Designing a nanobody against a Lactobacillus antitoxin

The target is the antitoxin subunit of a Lactobacillus toxin-antitoxin system: MTESIKTPTVAETINDEYLQPLGLSTTDLAQAIHVPAARIKDILHGSQEITADISLRLAKFFGVSDAYFLNLQSDIDLRDAKKHLSRDLSAIKPFTEVQAKNKESLN

The starting nanobody, numbered sequentially along its chain, is: EVQLVESGGGVVQPGGSLRLSCVASRILSDIDIMAWYRQTPGNQRDWLATIRRSGRTNYADSVKGRFTVSRDNAKNTVYLQMNSLRPEDTALYYCRDNDDGYWGQGTLVTVSS

Backbone model:
Amino acid sequence: MTESIKTPTVAETINDEYLQPLGLSTTDLAQAIHVPAARIKDILHGSQEITADISLRLAKFFGVSDAYFLNLQSDIDLRDAKKHLSRDLSAIKPFTEVQAKNKESLN
Amino acid sequence: EVQLVESGGGVVQPGGSLRLSCVASRILSDIDIMAWYRQTPGNQRDWLATIRRSGRTNYADSVKGRFTVSRDNAKNTVYLQMNSLRPEDTALYYCRDNDDGYWGQGTLVTVSS
Repeated sequence: MTESIKTPTVAETINDEYLQPLGLSTTDLAQAIHVPAARIKDILHGSQEITADISLRLAKFFGVSDAYFLNLQSDIDLRDAKKHLSRDLSAIKPFTEVQAKNKESLN
Repeated sequence: EVQLVESGGGVVQPGGSLRLSCVASRILSDIDIMAWYRQTPGNQRDWLATIRRSGRTNYADSVKGRFTVSRDNAKNTVYLQMNSLRPEDTALYYCRDNDDGYWGQGTLVTVSS
């Protein structure tokens, strides 16, 4: 986490784009969306993922689409997974390449 | 709950520097999000800077490059280093536990020629 990679998590995005400019604490958010403060703290500290329930509550509170925060989490997760798996993914051949080789061996 | 005490405010000339301190009454490493705000008379408190337990920081555009937030968990203290101070930086400066929403009492910074 001390590396220079400037990739915000969904938790950092919620804090930096929504809570800080509005002057809201994590506990303020938890109270506003009717969720125990400990659960919201886990999400904003990055130790727990956003569920559909939380996404709906956040969407209602901030006035965005129902899946906005779930989609944001998914986009970040895919980006991070691609970094983690880049070598493994490059070794996987598309089905169409596998299928083409199988057809050539038939004749 | 946490008690936060800011100090280090004072009178300084434009272009000068000040270092603010915020001492927490409990273990700072248990608080993830600490922030600095400031307030001028008749206005709402403006966010300035955030520092997470990890050391990751973020700044409002108005202070980016001039202010630096840091934390020393061993001393239960958060710092705000303010450089290149301008008269418009004159304000009451607050430390905040943004996990639970507790405010300090504030320390006054006056920048005047």

All structures and binding effects described here are computed, and none has been measured.

Trial 1. The starting binder, our initial working design, receives phenylalanine in place of Arg52 (CDR2), tyrosine in place of Asn98 and valine in place of Gly101 (both CDR3). It has no reliably modelled binding position, so the old residues have no known partners. These replacements are expected to lower affinity. The variant's position is also uncertain, and they are dropped.

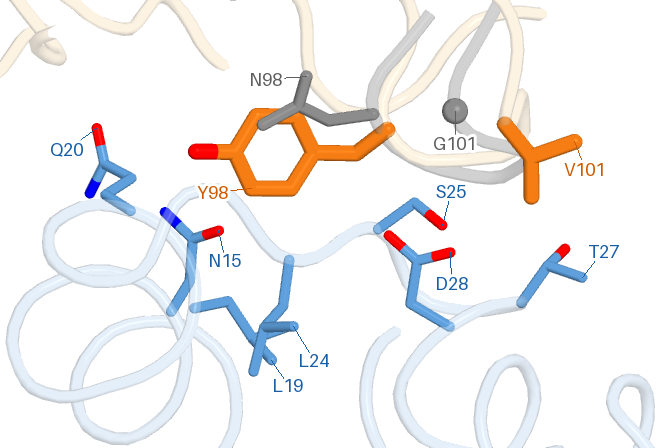
Tyr98 and Val101 with target Leu19, Gln20, Leu24 and Ser25, showing old side chains in gray, new ones in orange and target residues in blue. Dashes in these pictures mark polar contacts in a single prediction; some don't hold up in repeat predictions, and the text doesn't count them.

Trial 2. Glutamate goes in place of binder Asp100 in CDR3, whose contacts are unknown. This replacement likely disfavors complex formation. It keeps the charge and lengthens the side chain, but no dependable complex emerges to explain the result.

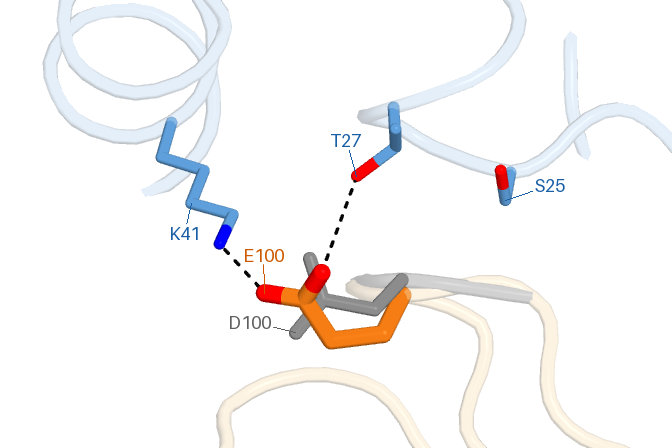
Glutamate in place of Asp100, with target Ser25, Thr27 and Lys41.

Trial 3. The binder takes glycine in place of Arg53 (CDR2) and tyrosine in place of Asn98, neither with established contacts. The variant is predicted to be affinity-lowering. Its placement remains unresolved, and the starting sequence stays.

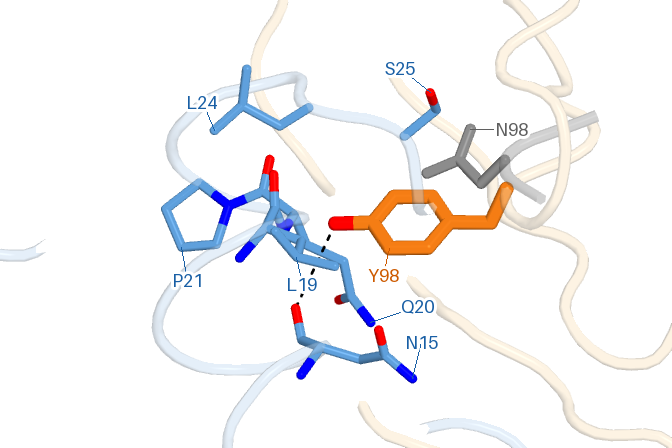
Tyrosine in place of Asn98, with target Leu19, Gln20 and Leu24.

Trial 4. Leucine goes in place of binder Ile33 (CDR1), with isoleucine in place of Asp99 and leucine in place of Gly101 (CDR3), all without known partners. Predicted binding trails that of the working design. The greasier CDR3 yields no trustworthy interface to interpret.

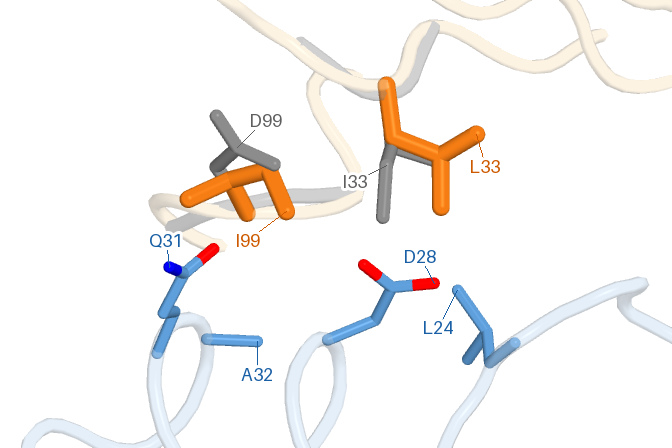
Ile99 and Leu33 with target Leu24, Asp28 and Gln31, the old binder overlaid on the new pose.

Trial 5. The binder's CDR1 receives phenylalanine in place of Ser29 and tyrosine in place of Ile33, again with no contacts established. The model suggests that this pair enhances binding, and both are carried forward. A well-defined complex appears, with Tyr33 resting against target Asn15, Leu44 and His45 and hydrogen bonding to the Leu44 backbone. Phe29 makes no lasting contact, so the tyrosine is the likelier contributor, although the pair is not separated.

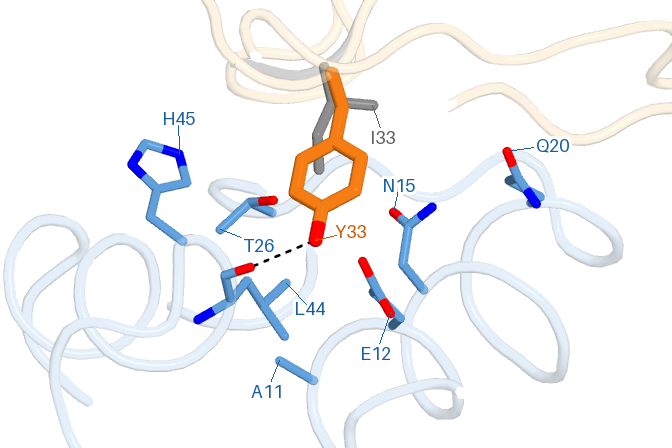
Tyrosine in place of Ile33, with target Asn15, Leu44 and His45.

Trial 6. The binder takes proline in place of Arg52, leucine in place of Arg56 (CDR2) and arginine in place of Asp99. Both original arginines form salt bridges with target Glu12. Arg52 also hydrogen bonds to the target backbone at Leu44 and His45, and Arg56 at Lys6, while Asp99 bonds to target Thr26, Thr27 and His45. So edited, the binder is predicted to bind much less strongly. The defined complex disappears, plausibly because Glu12 loses its partners while a CDR3 charge is reversed.

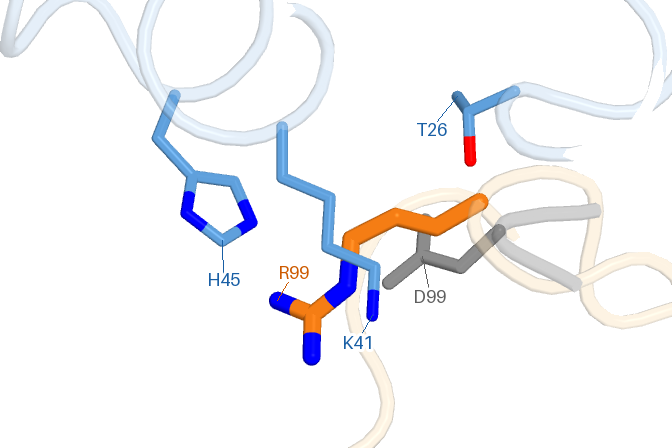
Arginine in place of Asp99, with target Thr26, Lys41 and His45.

Trial 7. Methionine goes in place of binder Tyr33, which lies against target Asn15, Leu44 and His45, and histidines go in place of Arg52 and Arg56, the partners of target Glu12. These replacements are expected to lower affinity, and the docking becomes uncertain. Histidine is shorter than arginine and mostly uncharged, and methionine lacks tyrosine's ring and hydroxyl, so any of them could be responsible.

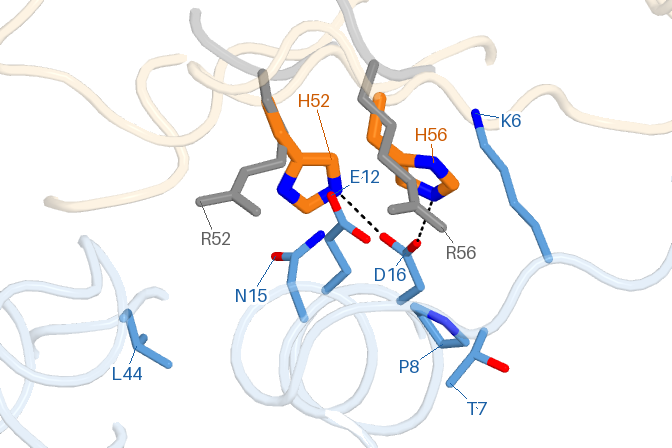
Histidines in place of Arg52 and Arg56, with target Lys6, Glu12 and Leu44.

Trial 8. Threonine goes in place of binder Gly101, which only grazes target Ser25. This is likely to disfavor complex formation strongly. The model can no longer place the binder reliably. So light a contact explains little, but CDR3 may need glycine's small size or backbone freedom.

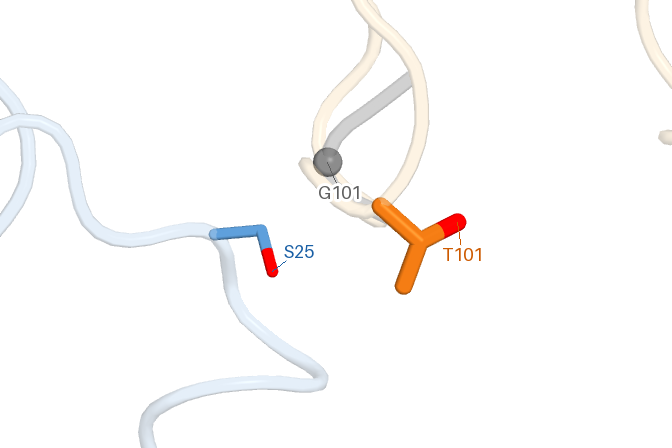
Threonine in place of Gly101, overlaid on the earlier design's pose, with target Ser25.

Trial 9. The binder receives leucine in place of Arg52, aspartate in place of Asn58 (CDR2) and asparagine in place of Asp99. Arg52 pairs with target Glu12, Asn58 hydrogen bonds to target Asp16, and Asp99 bonds to target Thr26, Thr27 and His45. The variant is predicted to be sharply affinity-lowering and has no settled position. Removing a positive charge near Glu12 while adding a negative one near Asp16 probably suits this acidic patch poorly.

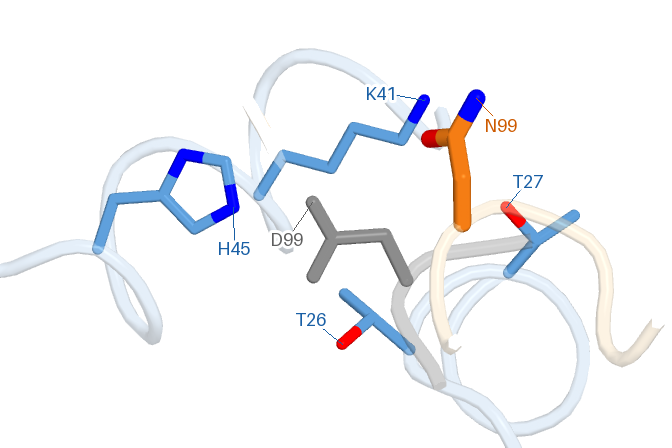
Asparagine in place of Asp99, overlaid on the earlier design's pose, with target Thr26, Thr27 and His45.

Trial 10. Glutamine goes in place of binder Asn98, whose backbone hydrogen bonds to that of target Thr26. Predicted binding surpasses that of the working design, and Gln98 is kept. It retains the backbone bond, leans on target Gln20 and adds a hydrogen bond to the target's Leu24 backbone. The extra methylene probably gives the amide the reach it needs.

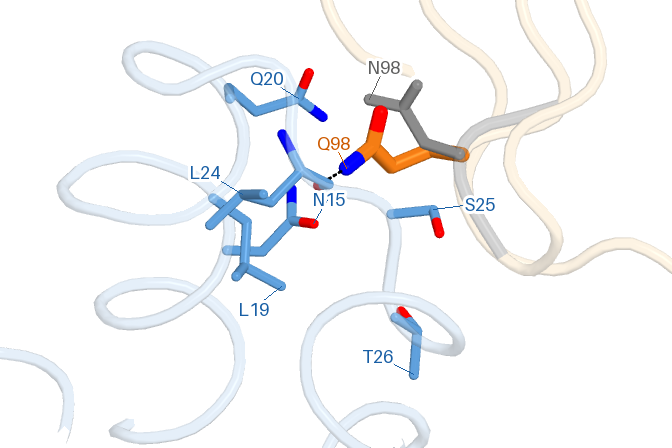
Glutamine in place of Asn98, with target Gln20, Leu24 and Thr26.

Trial 11. Tryptophan goes in place of binder Asp100, which hydrogen bonds to target Thr27 and forms a salt bridge with target Lys41. According to the model, this likely diminishes binding greatly. No dependable complex remains. A bulky, neutral ring cannot supply the salt bridge and may crowd this polar site.

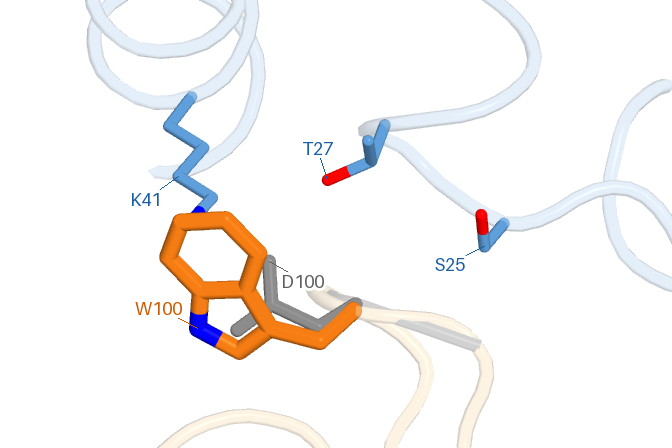
Tryptophan in place of Asp100, overlaid on the earlier design's pose, with target Thr27 and Lys41.

Trial 12. Asparagine goes in place of binder Tyr33, which contacts target Asn15, Leu44 and His45. With this replacement, the binder is expected to bind far less strongly. Asn33 touches only His45, binder Asp32 loses its packing there, and binder Arg52 releases the target's Leu44 and His45 backbone. New polar contacts, including a salt bridge from Arg52 to target Asp16, apparently cannot make up for the missing ring.

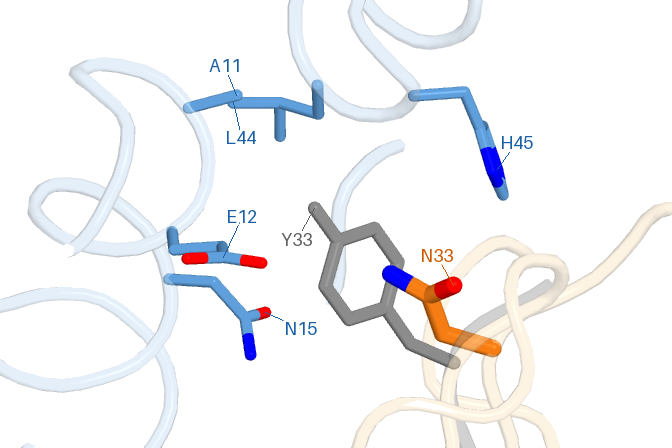
Asparagine in place of Tyr33, with target Asn15, Leu44 and His45.

Trial 13. Serine goes in place of binder Asp32, a CDR1 residue lying against target His45. This is expected to lower affinity. Ser32 still touches His45, and binder Asp99 gains a hydrogen bond to target Thr26, but binder Arg52 loses its bond to the His45 backbone. Aspartate may help hold the neighboring arginine in position.

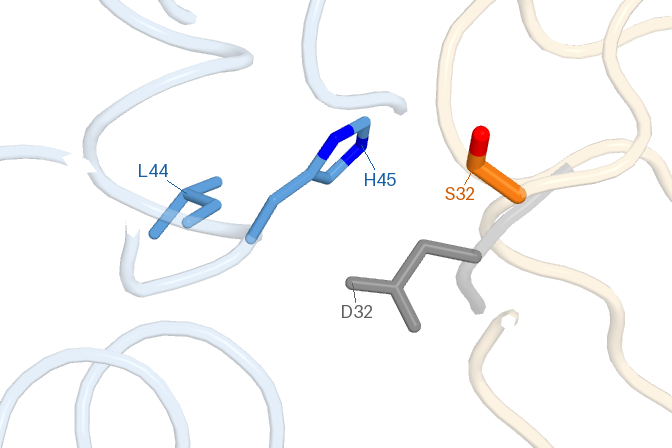
Serine in place of Asp32, with target Leu44 and His45.

Trial 14. Serine goes in place of binder Tyr33, which packs around target Leu44 and bonds to its backbone. This likely disfavors complex formation by a wide margin. The binder's position becomes unclear. Serine offers a hydroxyl too, but presumably lacks the reach and packing surface of tyrosine.

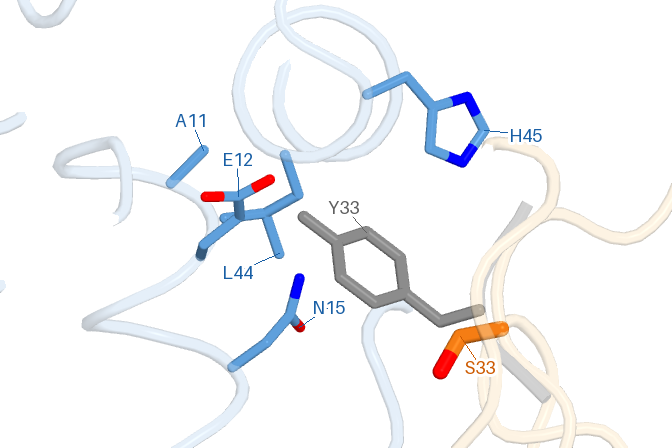
Serine in place of Tyr33, with target Asn15, Leu44 and His45.

Trial 15. The binder takes glycine in place of Asp32, which touches target His45, and alanine in place of Arg56, which pairs with target Glu12. The variant is predicted to be strongly affinity-lowering. Neither small residue keeps a stable contact, and binder Arg52 loses its bonds to the target backbone. New hydrogen bonds from CDR3 to target Gln20 and Thr26 seem insufficient compensation.

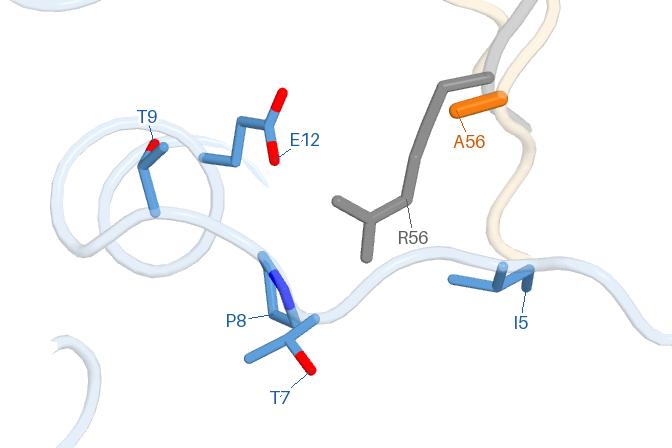
Alanine in place of Arg56, with target Thr7, Pro8 and Glu12.

Trial 16. Glutamine goes in place of binder Gly101, which brushes target Ser25. Predicted binding falls far behind that of the working design, with no reliable placement. Since branched threonine and flexible glutamine both fare poorly, this position may have little tolerance for a side chain.

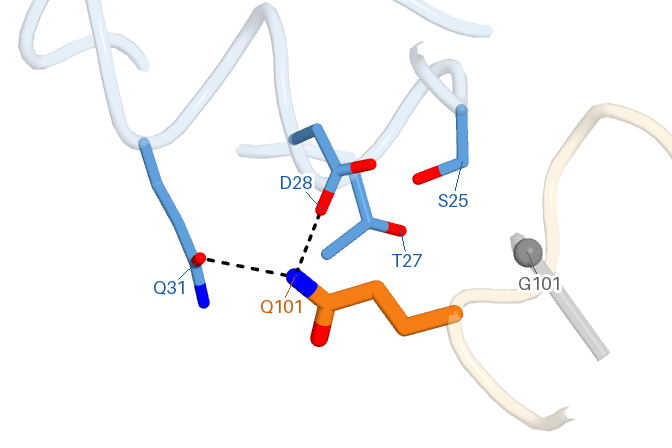
Glutamine in place of Gly101, with target Ser25, Thr27 and Asp28.

Trial 17. The binder receives isoleucine in place of Leu28 and methionine in place of Ile31 (CDR1), plus arginine in place of Thr50 (CDR2). Only Thr50 has a persistent contact, a hydrogen bond to target Gln20. The model indicates that this set likely enhances binding, and all are kept. Arg50 forms a salt bridge with target Asp16, while Ile28 and Met31 hold no lasting contact. Binder Tyr33 loses its packing against target His45, and binder Arg96 its salt bridge with target Asp28. The new charge pair is a plausible source of the gain, though it is not tested alone.

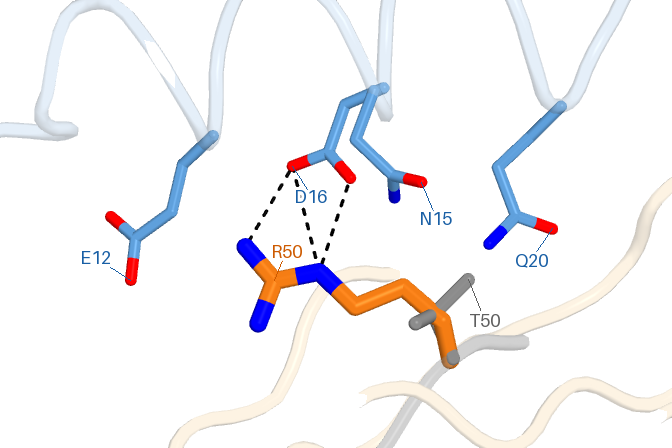
Arginine in place of Thr50, with target Glu12, Asp16 and Gln20.

The best design overall carries Ile28, Phe29, Met31, Tyr33, Arg50 and Gln98. It has a confidently modelled interface and is predicted to bind far better than the start.

Its sequence is: EVQLVESGGGVVQPGGSLRLSCVASRIIFDMDYMAWYRQTPGNQRDWLARIRRSGRTNYADSVKGRFTVSRDNAKNTVYLQMNSLRPEDTALYYCRDQDDGYWGQGTLVTVSS

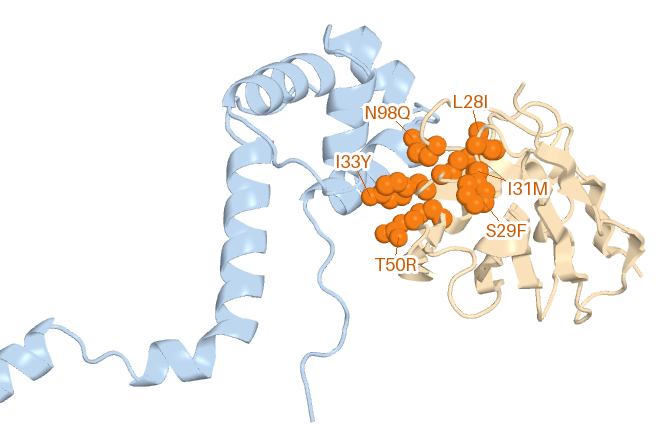
The final complex, with the target pale blue, the binder pale orange and side chains that differ from the start as orange spheres.

For this target, the predictions favor long, positive side chains facing its acidic Glu12 and Asp16. Binder Arg52 and Arg56 pair with Glu12, while Arg50 and the neutral Asn58 engage Asp16. They also favor tyrosine at binder position 33, packing against target Asn15 and Leu44, and aspartate at 32 beside target His45. Framework Trp47 adds packing against target Gln20.

In CDR3, the modelled preference is for glutamine at 98 to reach the target's Leu24 backbone, aspartate at 100 to meet target Thr27 and Lys41, and glycine at 101. Asp99 bonds to target Thr26, Thr27 and His45, though it is never replaced alone.

The predictions argue against small polar residues at binder position 33, serine at 32, tryptophan at 100 and added bulk at 101. Removing the arginines facing target Glu12 also looks unfavorable, although that evidence comes only from combined replacements.